Student: The target is a pentapeptide repeat protein from Bacillota: MKIEKPRIPSYLEEQTEFHKMVEEEPYLQGLSFKNCLIREPELPCLHLDGIVFENVCFEDCNFLNIDMIDVIFENCEFNNVVFSDGAIHRTIFKTCRAMGTQFIDCVLHNIQYIECNLHYANFSGSRYKQTIYKKCDIGSSSYIQCEFKKALFEHCSLVDSEFYNTSLDGMNFATSEIDGIGVTQDLLKGAIVSTDQALQLVKLLGLIVDETELE

The starting design is a 73-residue minibinder: DILDLIKEIEDFQELARLVKDKKDKRLLQIALNYAQRLLEQAKNASPEERAIIEAIVKRYLEFFKDKIEKLLS

Predicted structure:
Amino acid sequence: MKIEKPRIPSYLEEQTEFHKMVEEEPYLQGLSFKNCLIREPELPCLHLDGIVFENVCFEDCNFLNIDMIDVIFENCEFNNVVFSDGAIHRTIFKTCRAMGTQFIDCVLHNIQYIECNLHYANFSGSRYKQTIYKKCDIGSSSYIQCEFKKALFEHCSLVDSEFYNTSLDGMNFATSEIDGIGVTQDLLKGAIVSTDQALQLVKLLGLIVDETELE
Amino acid sequence: DILDLIKEIEDFQELARLVKDKKDKRLLQIALNYAQRLLEQAKNASPEERAIIEAIVKRYLEFFKDKIEKLLS
Repeated sequence: MKIEKPRIPSYLEEQTEFHKMVEEEPYLQGLSFKNCLIREPELPCLHLDGIVFENVCFEDCNFLNIDMIDVIFENCEFNNVVFSDGAIHRTIFKTCRAMGTQFIDCVLHNIQYIECNLHYANFSGSRYKQTIYKKCDIGSSSYIQCEFKKALFEHCSLVDSEFYNTSLDGMNFATSEIDGIGVTQDLLKGAIVSTDQALQLVKLLGLIVDETELE
Repeated sequence: DILDLIKEIEDFQELARLVKDKKDKRLLQIALNYAQRLLEQAKNASPEERAIIEAIVKRYLEFFKDKIEKLLS
């Protein structure tokens, strides 16, 4: 799978006062934010283009209808943050703590989540195109009624995650933990799983697996 | 306050049944059922994890409260 990476400008203006920047216009371009706290409880229709956030804490941020392109979040924390109804393109979340972050009804294209905590995150109603999760905790998260056009979960935890009414065709779970995954039976078609995972999934369909002959 | 959130979810589940658009109704029902499942997990969770779940569900419900009211108006 090909993933387009963020196209970050060679020069980024360093900033620490995010609120002042967005007060003039909710369109930020070519900036770097480091080691700061961002709190924007009501900032709909924010536009980010070529931005790097490093060691930033987002608290109580409502970014409804956000438009992001070419953004990197590295070692960031997201506490009570909403990106819902957003359009997010060529974005990397690396080493982020994003428990319970809301990505409802988003369009997500060329996204990488690397070593993130996304436990309880909600991606329901979203459309994905070319997204990779690597070494992420995505437990008890929701992908209810999503549309995937290429997604990969590498070495992730999806324990107790919910995929109701989401086609799993072409999705590869073989290197990830899927205990307790919620699925729609008719939509399992085309999912790629390990042998042990196949045994887990048939139990969800009501089969009783005789494990007395396994040595 | 888990009990108040459970009651609120039940109220929104009833309101969601009145939404006319079939696609919107189905999404709202699924989302509210997911919120309810998280609260059931919180009943048996540590106090710290319970507080996290309650905050997540509260924010989640605020988002859908506006959606439901618009769809019914």

Where do they meet?

Tutor: Binder helices 2 and 3 lie across the target's loops. There the target offers hydrophobic and aromatic side chains (I104, Y120, I144, Y164), polar ones (N80, Q102, N122, S140) and acidic ones (D85, D105, E162). Every structure and effect on binding here is computed, so treat each as a plausible guess rather than a measurement.

Student: Each step alters the best design so far, the parent. What does the swap F63R do?

Tutor: Binder F63, on helix 3, rests against target L64 and S84. The swap is computed to be favorable and enters the parent. R63 forms salt bridges with target D85 and D105 and lies against I104. Its positive charge probably suits this acidic patch better than a neutral ring does.

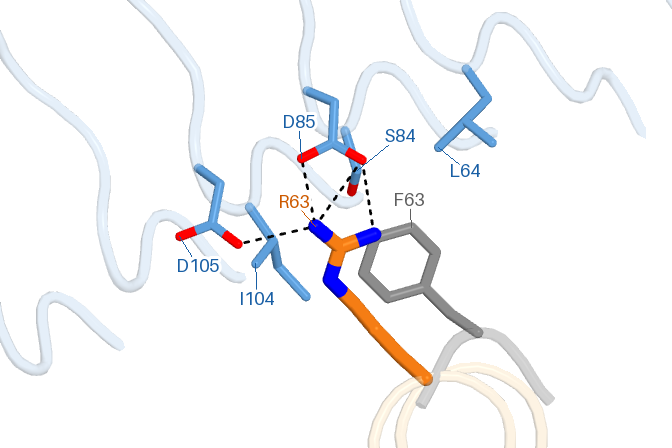
F63R is shown with the old side chain gray, the new one orange, and target L64, S84, D85, I104 and D105 blue. Here and below, any dashes link polar atoms that lie close in one sampled model; the discussion ignores those that don't recur across predictions.

Student: What about R37H?

Tutor: Binder R37, on helix 2, makes a salt bridge with target E162. The variant ranks far worse and cannot be placed reliably on the target. Histidine is shorter and mostly uncharged, so it likely cannot sustain that pairing.

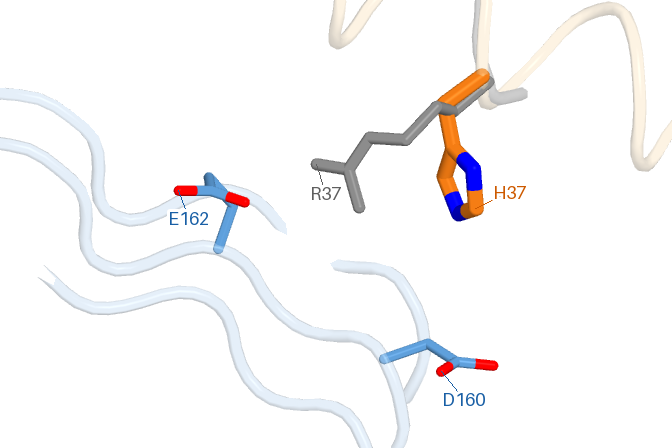
R37H is shown with target D160 and E162.

Student: And A31D+I53L?

Tutor: Binder A31, on helix 2, grazes target I144, while binder I53, on helix 3, leans on target Y120. The pair is predicted to bind far worse, with no dependable pose. A charge beside a hydrophobic residue could be costly, as could altered branching at position 53, but the effects cannot be separated.

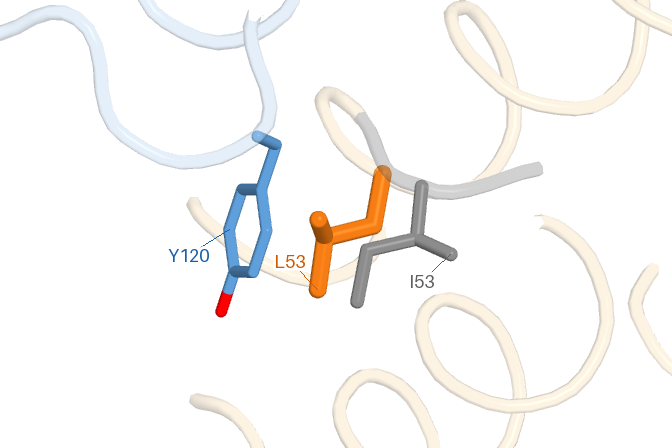
I53L is shown beside target Y120.

Student: How does E48K+R63K fare?

Tutor: Binder E48, on helix 3, has no lasting target contact, and R63 bridges target D85 and D105. The result is far inferior by the score. K48 brushes target E77, and K63 keeps arginine's partners, though binder I56 loses its backbone hydrogen bond to target Q102. These small changes hardly explain so large a drop.

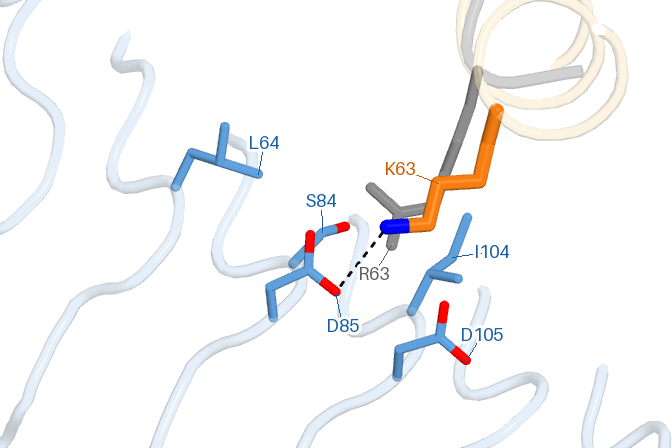
R63K appears with target D85, I104 and D105.

Student: What happens with Y34N+Q41F?

Tutor: Both sit on helix 2. Y34 lies over target S140, S141 and S142 and hydrogen-bonds to the S140 backbone; binder Q41 also bonds to S140. The step is computed to be strongly unfavorable, leaving the pose uncertain. Losing either the broad ring or glutamine's polar tip might be responsible.

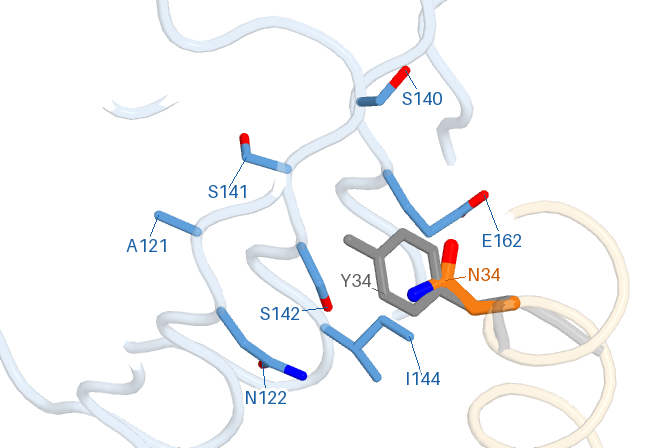
Y34N, laid onto the parent's pose, is shown with target N122, S140, S141 and S142.

Student: And K23H+A55F?

Tutor: Binder K23, on helix 2, has no regular partner, and A55, on helix 3, just reaches target N80. This ranks worse. H23 skims target N165, and F55 meets target N80, V81, V82 and Q102. However, hydrogen bonds from binder I56 to target Q102 and binder R59 to target N80 disappear. The bulky ring may be displacing useful polar contacts.

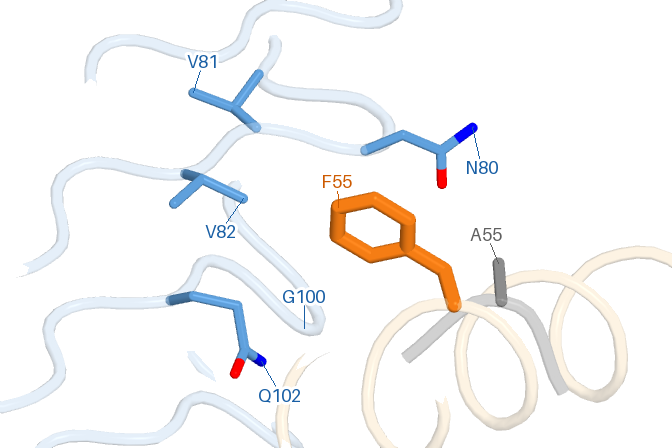
A55F is shown among target N80, V81, V82 and Q102.

Student: What does L27Q do?

Tutor: Binder L27, on helix 2, nestles against target Q145, Y164 and N165. The variant is predicted to bind worse. The pose shifts, with Q27 hydrogen-bonding to target D85 and D105. New salt bridges form, but binder R26 and I30 leave target Y164, which suggests the polar gains do not repay the lost packing.

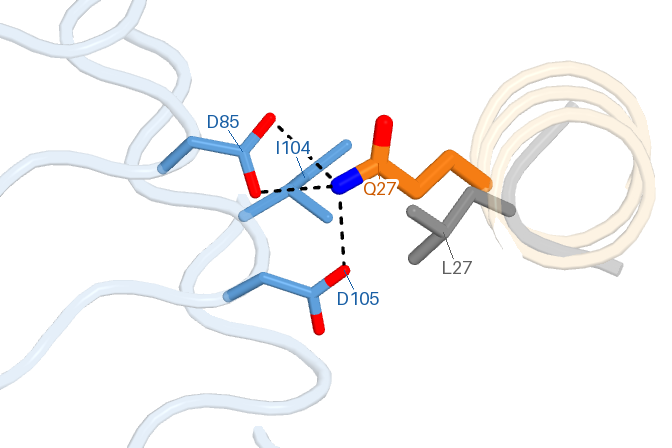
L27Q is shown with target D85, I104 and D105, the old binder laid onto the new pose.

Student: How about A31S+R37D?

Tutor: Binder A31 lightly touches target I144, and R37 pairs with target E162. The combination is inferior by the score. S31 touches I144 just as lightly, while D37 holds no stable contact. Replacing a salt bridge with like charges is the likelier cause, although serine may contribute.

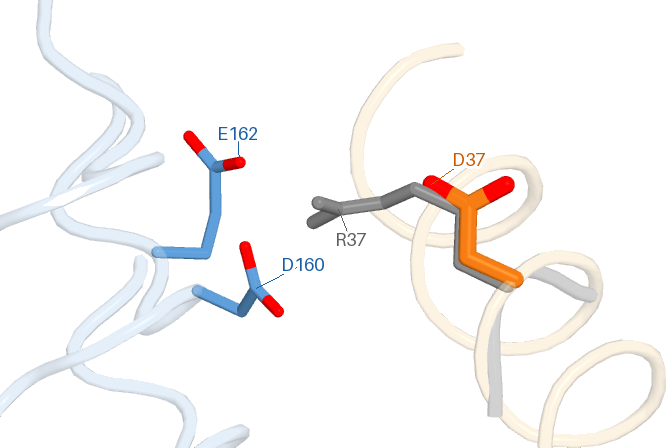
R37D appears with target D160 and E162.

Student: And K23Q+E48D?

Tutor: Neither binder residue contacts the target consistently. The step ranks far worse. The replacements have no consistent partners either, and binder Y34 even gains contact with target I144 and E162. The contacts leave this result unexplained.

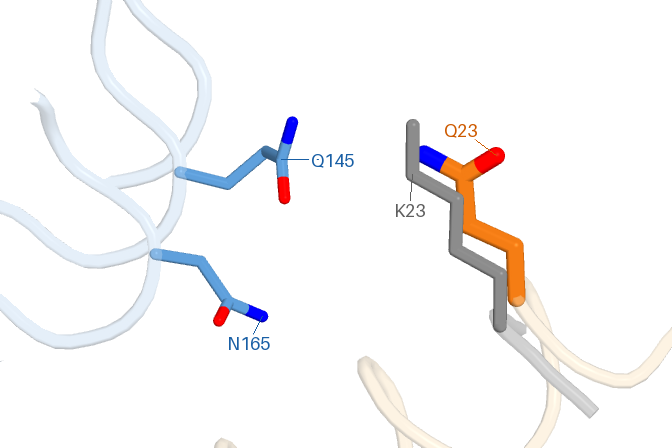
K23Q is shown with target Q145 and N165.

Student: What comes of K23L+I30L?

Tutor: Binder K23 lacks a regular partner, while I30, also on helix 2, sits against target I144 and Y164. The pair is predicted to bind far better, and both swaps join R63 in the parent. L23 grazes target N165, and L30 keeps isoleucine's partners while adding N165. Binder Y34 gains target E162, though binder R26 and L27 lose Y164. Leucine may fit this partly hydrophobic patch better, but neither swap can take the credit alone.

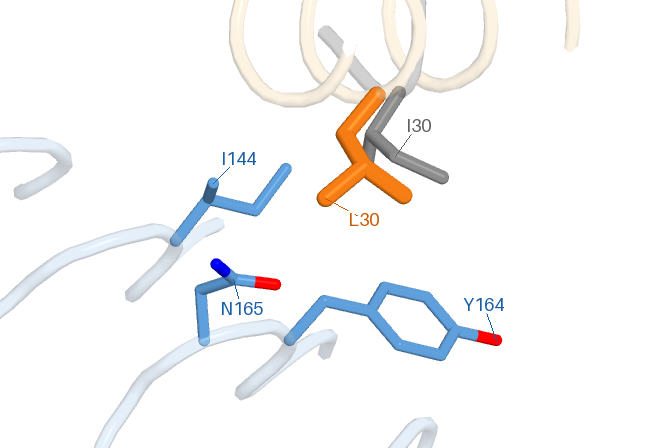
I30L is shown against target I144, Y164 and N165.

Student: What about L38H+I53L?

Tutor: Binder L38 and I53 press on target Y120 from helices 2 and 3. The change is computed to be strongly unfavorable, and no trustworthy pose emerges. The ring may need closely fitting hydrophobic neighbors. I53L features in both this and an earlier large loss, but each time with another swap, so it remains only a suspect.

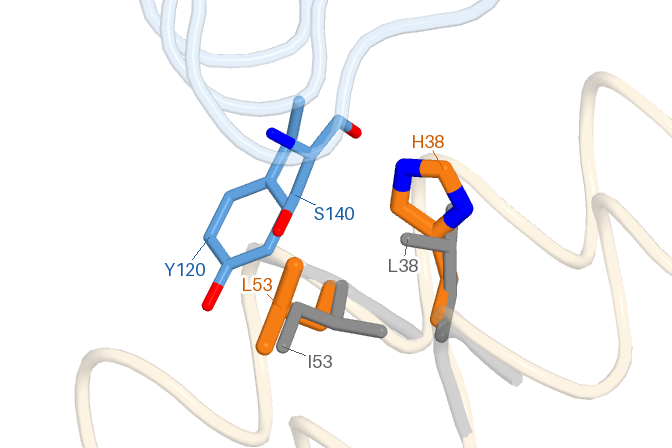
L38H+I53L, laid onto the parent's pose, is shown with target Y120 and S140.

Student: What does R37H do in this parent?

Tutor: Binder R37 both lies against target E162 and forms a salt bridge with it. The swap again ranks far worse. H37 scarcely reaches E162, and a new bridge from binder K67 to target D105 does not compensate. This supports the inference that position 37 needs reach and positive charge.

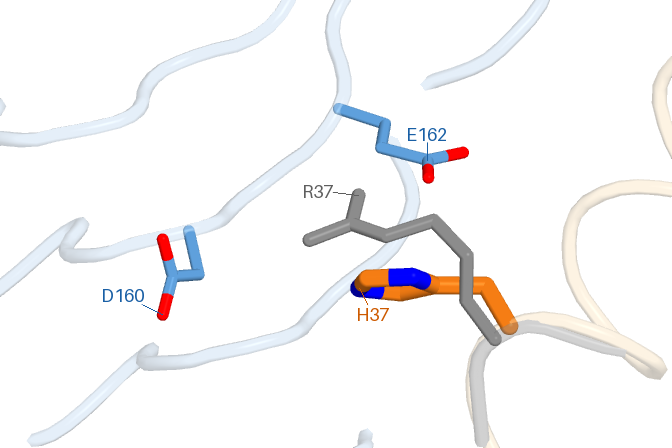
R37H is drawn beside target D160 and E162.

Student: And E49Y+R63M?

Tutor: Binder E49, on helix 3, touches target M99 and hydrogen-bonds to Y120, while R63 pairs with target D85 and D105. The variant is far inferior by the score, and its placement is unreliable. Methionine cannot form salt bridges, and tyrosine may fit poorly near Y120; either could matter.

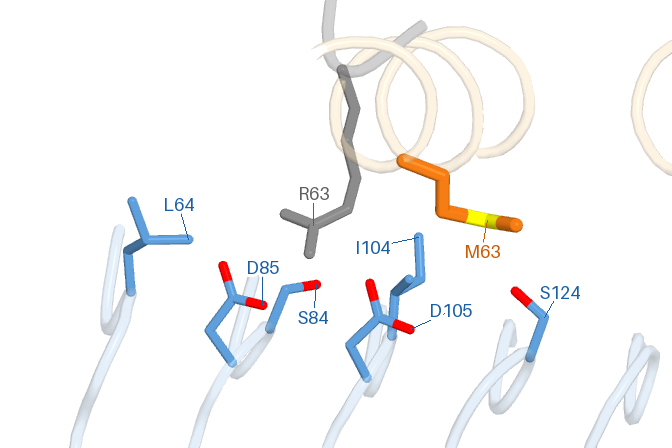
R63M, laid onto the parent's pose, is shown with target D85, I104 and D105.

Student: How does Y34W+Y60N fare?

Tutor: Binder Y34 covers target S140, S141, S142 and E162, and Y60, on helix 3, contacts target I104 and N122. The pair is superior by the score, so the parent takes both. W34 keeps the hydrogen bond to the target's S140 backbone and extends to N122. N60 hydrogen-bonds to N122 and rests on target Q102. Binder I56 also gains target Y120, and binder R59's backbone bonds to Q102. A larger ring and a smaller polar neighbor may complement each other around N122, though their separate effects are unknown.

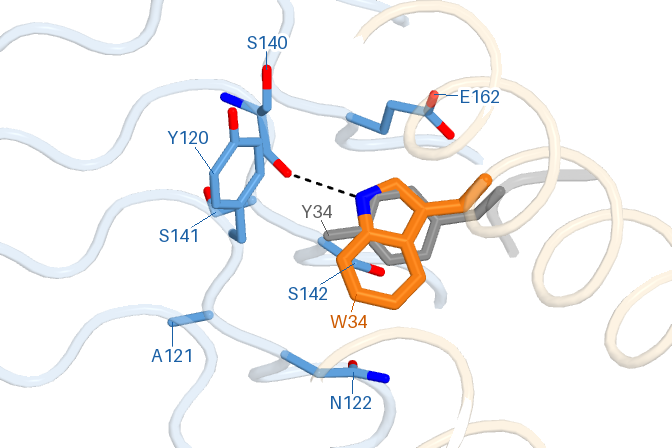
Y34W is shown with target N122, S140, S141, S142 and E162.

Student: What about E49D?

Tutor: Binder E49 hydrogen-bonds to target Y120. The variant is predicted to bind far worse. D49 finds no lasting partner, the pose moves, and binder R59 and N60 lose hydrogen bonds to target N80, Q102 and N122. Since the charge is unchanged, aspartate is probably too short.

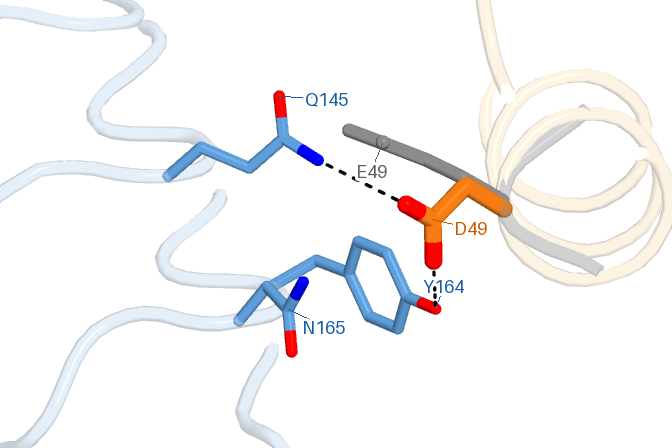
E49D is shown with target Q145, Y164 and N165, the old binder laid onto the new pose.

Student: And E49R+R59N?

Tutor: Binder E49 bonds to target Y120, while R59, on helix 3, hydrogen-bonds to target N80 and Q102 and lies along V82. The step is computed to be strongly unfavorable and yields no credible pose. Reversing the charge at 49 or shortening 59 could each unseat the helix.

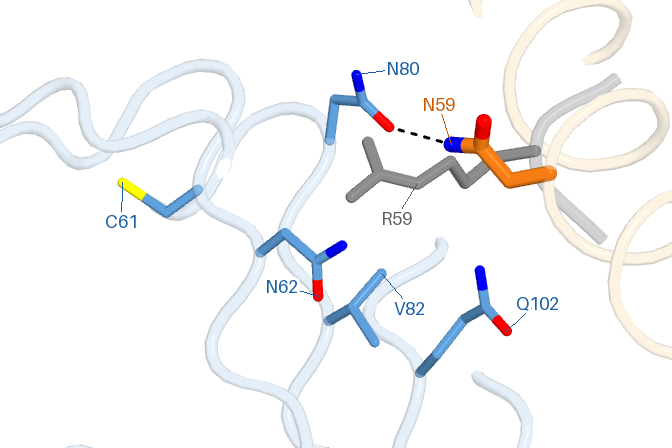
R59N appears with target N80, V82 and Q102.

Student: Which design is best overall?

Tutor: The one carrying K23L+I30L+Y34W+Y60N+F63R, which ranks far better than the start and has a confidently predicted interface: DILDLIKEIEDFQELARLVKDKLDKRLLQLALNWAQRLLEQAKNASPEERAIIEAIVKRNLERFKDKIEKLLS

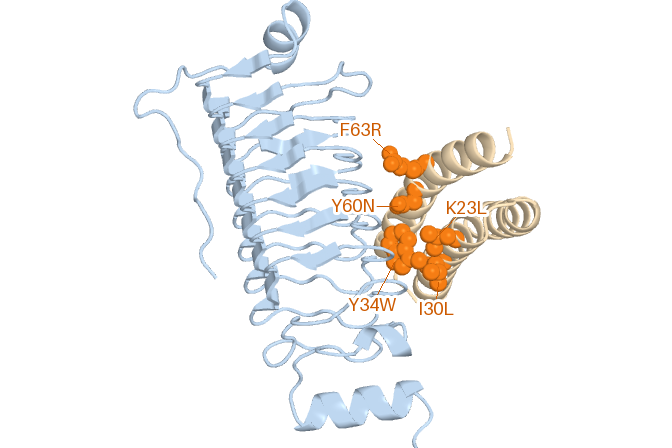
The final complex shows the target pale blue and the binder pale orange, with side chains that differ from the start as orange spheres.

Student: So what does this target want from a binder?

Tutor: The predictions favor arginines at binder positions 37 and 63, facing target E162 and the D85/D105 pair. They favor leucines at 27 and 30 along the target's I144, Y164 and N165 patch, with L23 arriving alongside L30. A large aromatic at 34 and a small amide at 60 appear to suit target N122 together.

Around target Y120, they favor a full-length glutamate at 49 and retain hydrophobic L38, I53 and I56. Binder Q41 and R59 supply hydrogen bonds to target S140 and N80, though neither is tested alone.

They disfavor shortening 37 or 49, making 27 polar, and gaining contacts at the expense of existing hydrogen bonds. Even mild swaps at the interface's margins can lower predicted binding.